Our target is the antitoxin Xre/MbcA/ParS-like toxin-binding domain-containing protein from Burkholderia.

Target sequence: MIELEQYYGGDESWEKFSSLFSKYIDLPEVKELAADLNGHIDLAYTIYWVAGPKSAKKWIDSNVPALDGIRPVDCVNDPELVKRLRECLMRMPS

Starting nanobody, numbered sequentially: QVQLQESGGGLVQPGGSLRLSCAASGFTVEDSNMSWVRQAPGEGREWVSGIMEGTGSTDYADSVKGRFTIARDNVKNTLYLLMDSLKSDDTAVYYCAKNVVIEDGDTMEPGFSWGQGTQVTVSS

Predicted starting complex, target first:
Amino acid sequence: MIELEQYYGGDESWEKFSSLFSKYIDLPEVKELAADLNGHIDLAYTIYWVAGPKSAKKWIDSNVPALDGIRPVDCVNDPELVKRLRECLMRMPS
Amino acid sequence: QVQLQESGGGLVQPGGSLRLSCAASGFTVEDSNMSWVRQAPGEGREWVSGIMEGTGSTDYADSVKGRFTIARDNVKNTLYLLMDSLKSDDTAVYYCAKNVVIEDGDTMEPGFSWGQGTQVTVSS
Repeated sequence: MIELEQYYGGDESWEKFSSLFSKYIDLPEVKELAADLNGHIDLAYTIYWVAGPKSAKKWIDSNVPALDGIRPVDCVNDPELVKRLRECLMRMPS
Repeated sequence: QVQLQESGGGLVQPGGSLRLSCAASGFTVEDSNMSWVRQAPGEGREWVSGIMEGTGSTDYADSVKGRFTIARDNVKNTLYLLMDSLKSDDTAVYYCAKNVVIEDGDTMEPGFSWGQGTQVTVSS
């Protein structure tokens, strides 16, 4: 179990975690992910790293067990589902 | 099978240096996002550094930036963490981690494969 997720503190924890990956913000692949994620650029560059460059596009369209089978692309229009997606990314499954 | 074996930890004085190694088998290090993660006693795990598959772009937590260097040797299929200017706060078990994505039908689950860890103790 990755202990990083046990210290989730809402928006502040998300900003701290996601900022580790913000240097990818200008990559074309990340901009494409952001467009698919309703403009959420922080989700885009975080997913780019967590799922990897090759898997990120497919993962956002995939059913995710940690999200009760919801797809990441289906989270981005509901603020509560966005929080769940953030929690999912901060908790790296083992 | 993915296997990760960390080594190179030990007891070191403050200001000292260590090089950690992670020998990988069952996959190619260059083709994976790789990380070092540490856990101090009684604390949660802290992501320390990562290296992006392919390009080798590196990232570091603010707590280690400028002191630690992540590197890979694609010939030996090995990940390294070079640690300089060590402090007592760096005392922890250090784990090598490989990003994984597990596909099963129409589901995908990201996560990590972990090594067993190597102890680093920085003590005056």

All structures and binding changes here were computed, not measured.

## Mutant 1

We began in the binder's CDR3 with T107Q+M108W+E109Y. T107 had rested on target N63 and P65, and E109 had touched P65 and hydrogen-bonded to A66. Between them, M108 had lain against target K58, W59 and S62, its backbone bonding to W59 and N63.

After these replacements, predicted affinity was lower. No reliable pose emerged, so we could only suspect that the larger side chains crowded this stretch.

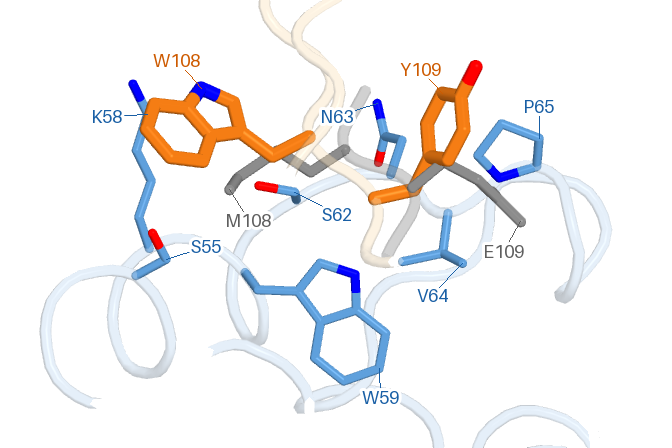
M108W+E109Y near target K58, W59, N63 and P65, with old side chains gray, new ones orange and target residues blue. The close-ups each come from a single predicted structure, whose polar contacts are dashed; the text follows the consensus of the predictions, so the two can differ.

## Mutant 2

Next came S57F+T107N+F112P. Binder S57 had hydrogen-bonded to target K23, T107 had touched N63 and P65, and F112 had leaned on M92.

The computed verdict was reduced binding, with no dependable placement of the binder. Losing the serine hydroxyl or constraining CDR3 with proline could each have contributed.

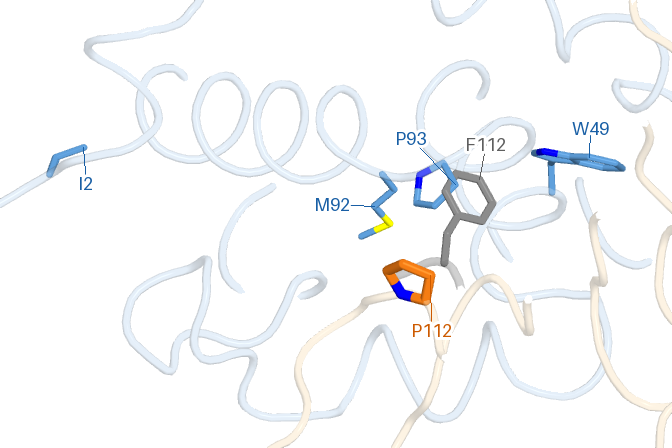
F112P beside target W49, M92 and P93.

## Mutant 3

Here we examined E53G+N99G+M108Y. Binder E53 had touched target P53, N99 had bonded to the backbone of W49 and V50, and M108 had nestled against K58, W59 and S62.

Modelled binding was diminished, and the pose was uncertain. The glycines may have removed useful contacts and loosened the loops, though tyrosine could also have been responsible.

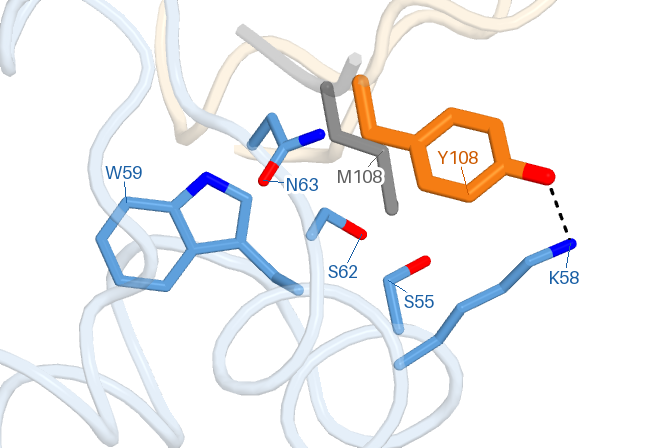
M108Y among target K58, W59 and S62.

## Mutant 4

M52I changed a CDR2 methionine that had sat among target Y24, Y48, W49 and P53.

With this replacement, binding was expected to be comparable, so we kept the starting design. Isoleucine reached the same residues, suggesting that this largely aromatic patch accepted either hydrophobic side chain.

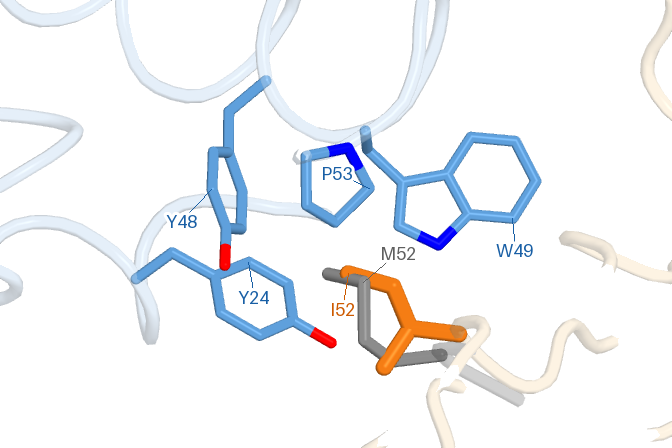
M52I against target Y24, Y48, W49 and P53.

## Mutant 5

D106T replaced a CDR3 aspartate that had hydrogen-bonded to target N63, partly backbone to backbone.

The mutant was predicted to bind about as strongly as the best design so far, and was not kept. Threonine preserved those bonds, so the negative charge appeared dispensable.

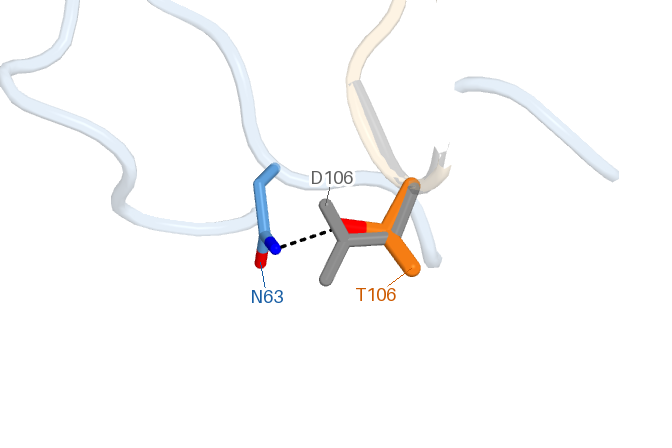
D106T next to target N63.

## Mutant 6

N33Y+E103W+M108I spanned CDR1 and CDR3. Binder N33 had touched target W49 and bonded to its backbone, E103 had formed a salt bridge with K58, and M108 had lain beside K58 and W59.

The prediction was that this binder might well bind less avidly. Without a trustworthy pose, we could not divide the blame.

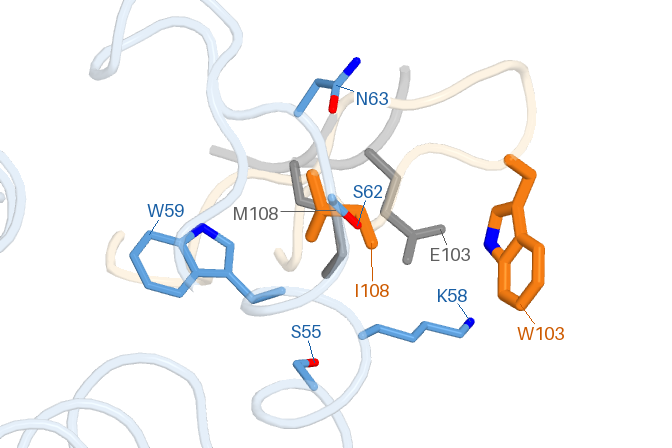
E103W+M108I near target K58, W59 and S62.

## Mutant 7

E53Q+S57Q+F112S altered binder residues that had met target P53, K23 and M92, respectively.

After these changes, computed affinity was lower, and the binder's position was unresolved. A small polar serine may have been a poor partner for target M92, but it was not tested alone.

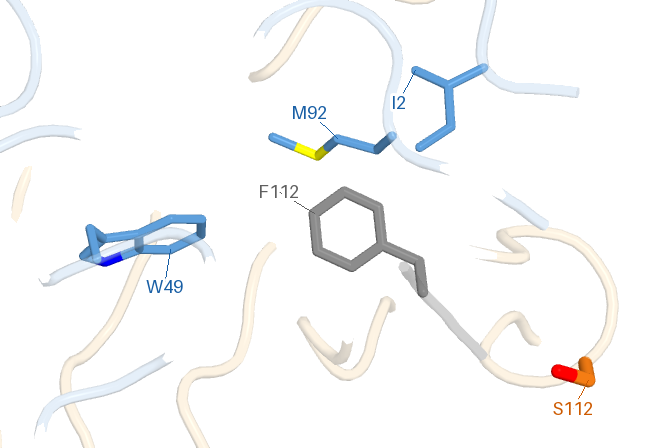
F112S, laid onto the earlier design's pose, near target W49 and M92.

## Mutant 8

In N33R+S57M+M108I, the binder gave up the side chains that had hydrogen-bonded to target W49 and K23, plus the methionine against K58, W59 and S62.

The predicted verdict was reduced binding. No convincing complex formed, perhaps because longer side chains could not reproduce those close polar contacts, or because branched isoleucine fitted poorly.

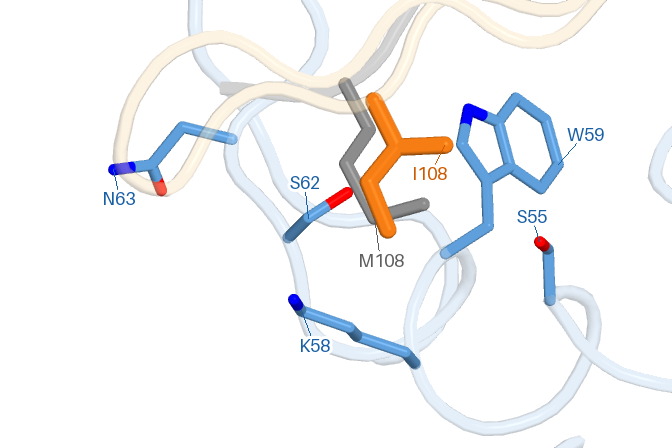
M108I beside target K58, W59 and S62.

## Mutant 9

We then examined T107S+E109D+F112W. In CDR3, T107 had contacted target N63 and P65, E109 had reached P65 and A66, and F112 had touched M92.

Modelled binding was essentially unaffected, and the starting design stayed. Binder S107 and D109 still touched target P65 but let go of N63 and A66, while W112 retained M92. Those lost contacts seemed to matter little, unless tryptophan compensated.

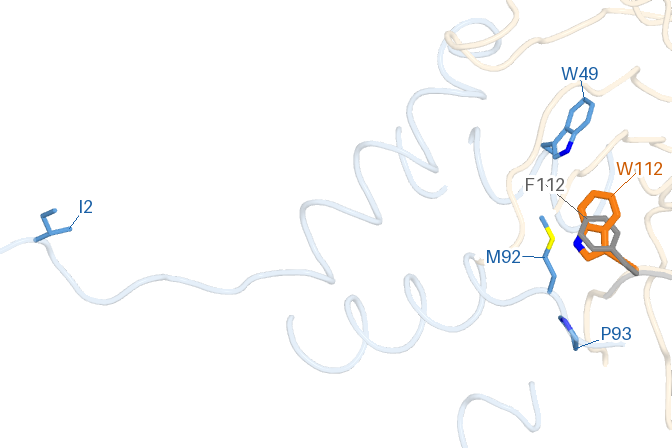
F112W near target W49, M92 and P93.

## Mutant 10

E103R reversed the charge of the CDR3 glutamate that had paired with target K58.

With that reversal, binding was expected to be poorer. The pose was unreliable, but the likely reason was simple: arginine would put a positive charge beside lysine, trading attraction for repulsion.

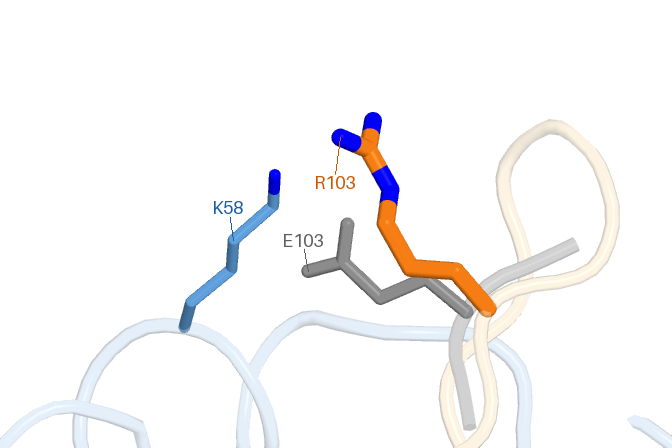
E103R opposite target K58.

## Mutant 11

N33Y now came alone, replacing the CDR1 asparagine that had lain against target W49 and bonded to its backbone.

This mutant was predicted to bind less strongly than the best design so far, and had no clear pose. Tyrosine was probably too long to make the same backbone bond.

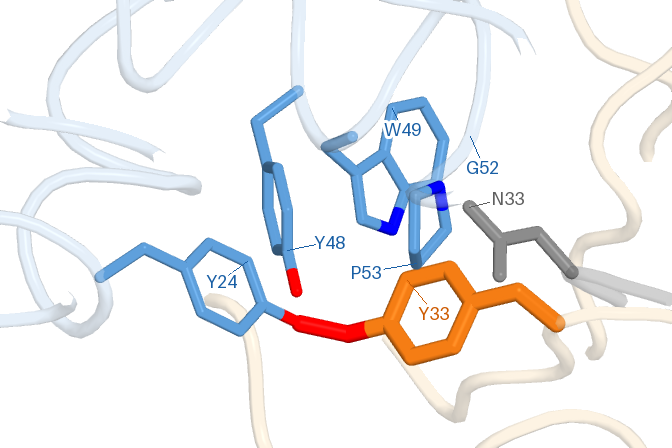
N33Y near target Y48, W49 and P53.

## Mutant 12

S35K+G50Y+D59E followed. Binder S35 and G50 had only grazed target W49, while D59 had a salt bridge to K23 and a hydrogen bond to Y24.

The modelled binder held on much as before, and was not retained. Its Y50 reached target L20, F21 and W49, K35 remained peripheral, and E59 kept K23 but lost Y24. Binder N99 also switched backbone partners, so gains and losses may have cancelled.

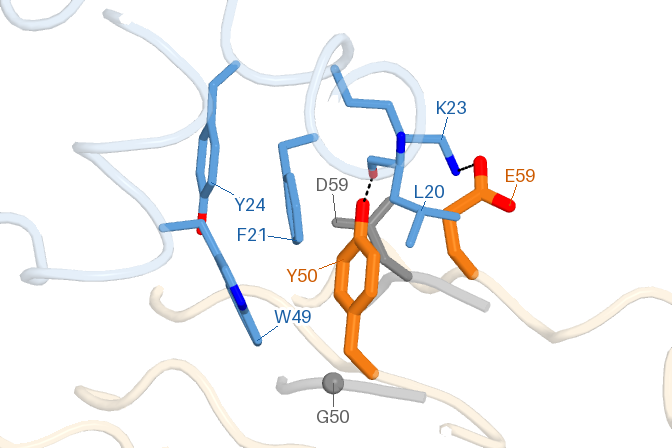
G50Y+D59E beside target L20, F21, K23, Y24 and W49.

## Mutant 13

E103R+D106S+F112M changed the CDR3 partners of target K58, N63 and M92, respectively.

Afterward, predicted affinity was lower, with no credible pose. Since E103R had been unfavorable alone, the charge reversal could have sufficed.

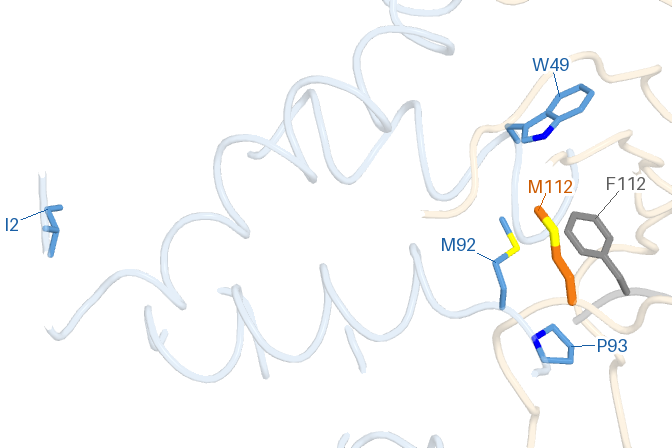
F112M near target W49, M92 and P93.

## Mutant 14

Next was M52I+P110I+F112V. Binder M52 had occupied the patch around target Y24 and W49, P110 had rested on V50 and W59, and F112 on M92.

The computed verdict was greatly improved binding, and this became the best design so far. Binder I52 and V112 kept their predecessors' partners, while I110 added target A51 and M92. Elsewhere, binder E53 and S57 gained hydrogen bonds to target K54 and Y24. M52I alone had been neutral, which pointed toward better hydrophobic packing by CDR3, although neither replacement there was isolated.

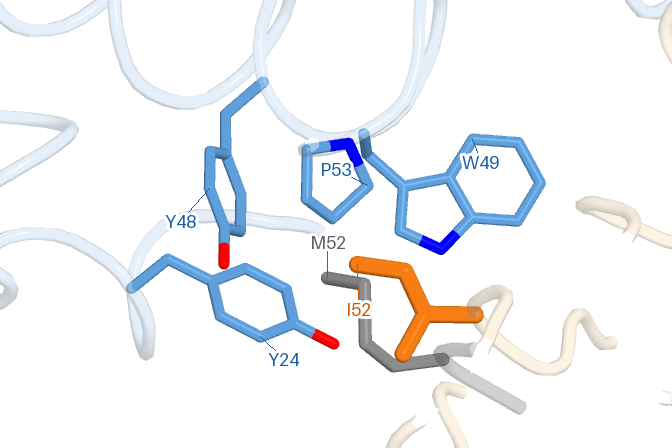
M52I among target Y24, Y48, W49 and P53.

## Mutant 15

On that new background we examined S57W+D59I+T107I. Binder S57 had hydrogen-bonded to target K23 and Y24, D59 had paired with K23 and bonded to Y24 and W49, and T107 had touched P65.

Predicted binding was sharply diminished, and no pose could be trusted. The CDR2 replacements may have dismantled a polar network without supplying well-fitting packing.

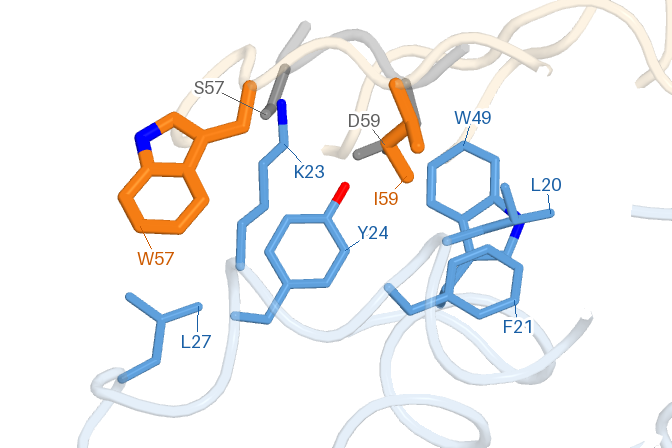
S57W+D59I near target K23, Y24 and W49.

## Mutant 16

Then came D31F+I52P+S57I. Binder D31 had made no lasting contact, I52 had touched target Y24, Y48, W49 and P53, and S57 had bonded to K23 and Y24.

With these made, binding was expected to be far poorer. Binder F31 stayed unengaged, P52 lost target Y48, and I57 lay against K23, Y24 and L27, hydrogen-bonding only through its backbone. Binder D59 also lost target Y24. Proline's rigidity or the missing hydroxyl plausibly unsettled CDR2.

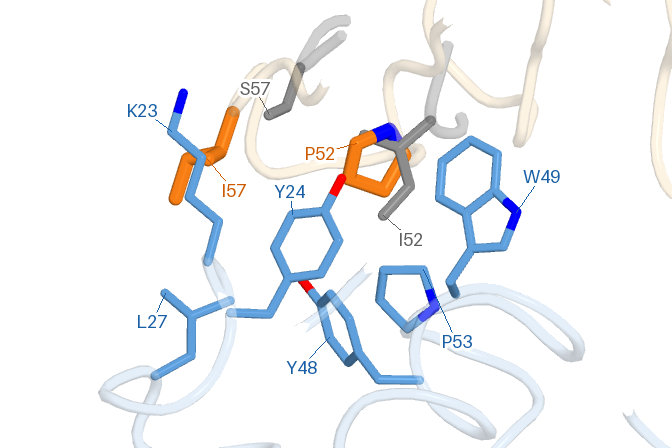
I52P+S57I beside target K23, Y24, Y48 and W49.

## Mutant 17

E53L replaced a CDR2 glutamate that had touched target P53 and hydrogen-bonded to the backbone of K54.

The mutant was predicted to bind less strongly than the best design so far. Leucine found no stable partner, suggesting that this site rewarded a hydrogen bond more than hydrophobic bulk.

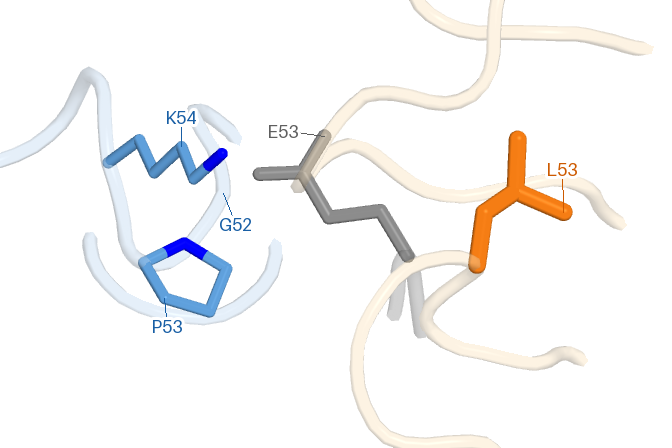
E53L near target G52, P53 and K54.

## Mutant 18

D59W exchanged the CDR2 aspartate that had paired with target K23 and hydrogen-bonded to Y24 and W49.

With it, the binder was predicted to bind far more avidly, and we carried it forward. The tryptophan lay against target L20, F21, Y24 and W49, while binder N33 and S35 gained packing against W49. Burying a broad ring in this hydrophobic patch apparently outweighed the lost salt bridge and hydrogen bonds.

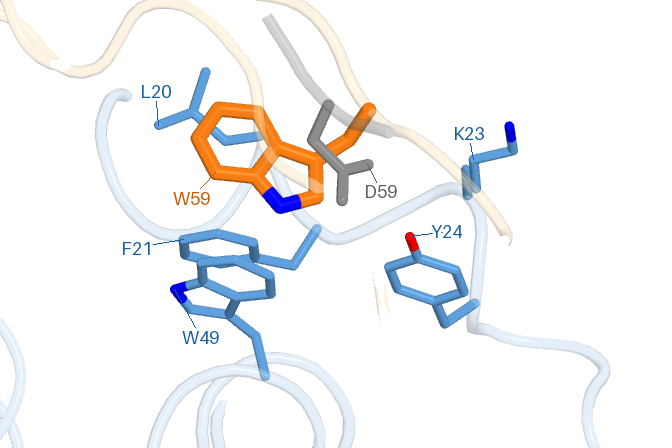
D59W among target L20, F21, K23, Y24 and W49.

## Mutant 19

T107S+I110V+V112Y returned to CDR3. Binder T107 had touched target N63 and P65, and I110 had reached V50, W59 and C88. Binder V112 had met target M92 and bonded backbone to backbone with P93.

After these replacements, predicted affinity was higher, and they were kept. Binder S107 retained target P65, V110 touched V50, A51 and W59, and Y112 added packing against P93. Framework V37, R45 and W114 also closed in on target M92. A snugger fit around the target's tail seemed likely, though no single replacement could be credited.

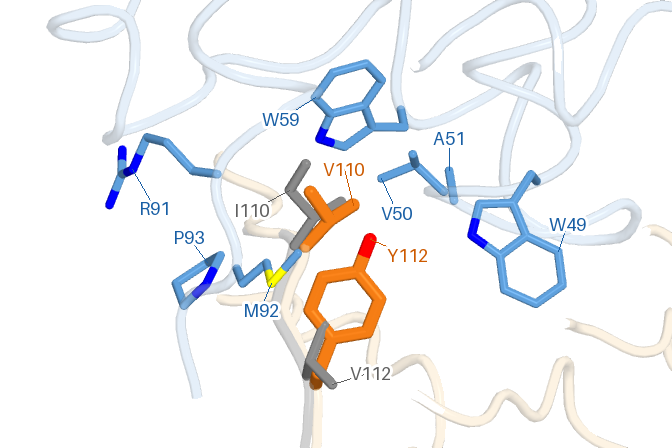
I110V+V112Y near target V50, W59, M92 and P93.

## What the target wants

The best design overall carried M52I+D59W+T107S+P110V+F112Y and was predicted to bind far better than the start, with a confidently modelled interface.

Final sequence: QVQLQESGGGLVQPGGSLRLSCAASGFTVEDSNMSWVRQAPGEGREWVSGIIEGTGSTWYADSVKGRFTIARDNVKNTLYLLMDSLKSDDTAVYYCAKNVVIEDGDSMEVGYSWGQGTQVTVSS

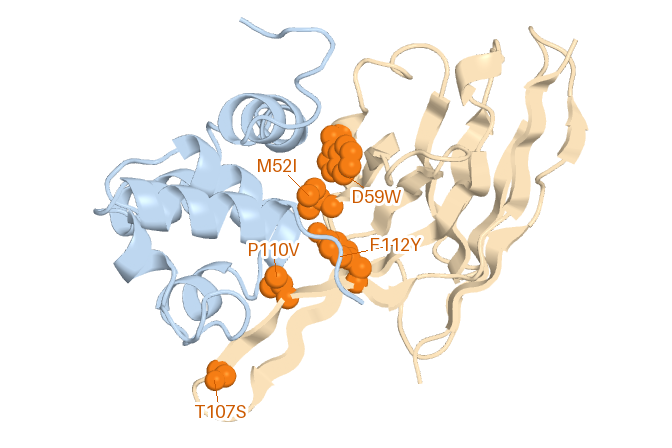
The final complex, with the target pale blue, the binder pale orange and side chains that differ from the start as orange spheres.

So what did the predictions favor? First came hydrophobic packing. The clearest case was tryptophan at binder position 59, against target L20, F21, Y24 and W49, with isoleucine or methionine nearby at 52. In CDR3, the favored combinations put a branched hydrophobic residue at 110, against target V50 and W59, and valine or tyrosine at 112, against M92. Binder V110 with Y112 featured in the best of them.

Around that packing, they favored particular polar side chains on the binder: asparagine at 33 for the backbone of target W49, glutamate at 53 beside P53 and K54, and glutamate at 103 for K58. Binder S57, N99 and M108 also seemed worth keeping, though they were only ever replaced alongside other residues. Positions 106, 107 and 109 tolerated modest polar changes.

Finally, the predictions argued against a positive charge at binder position 103, a bulky ring at 33, leucine at 53 and, less certainly, proline at 52 or 112. Giving up a polar contact paid off when the new side chain had a hydrophobic surface to cover.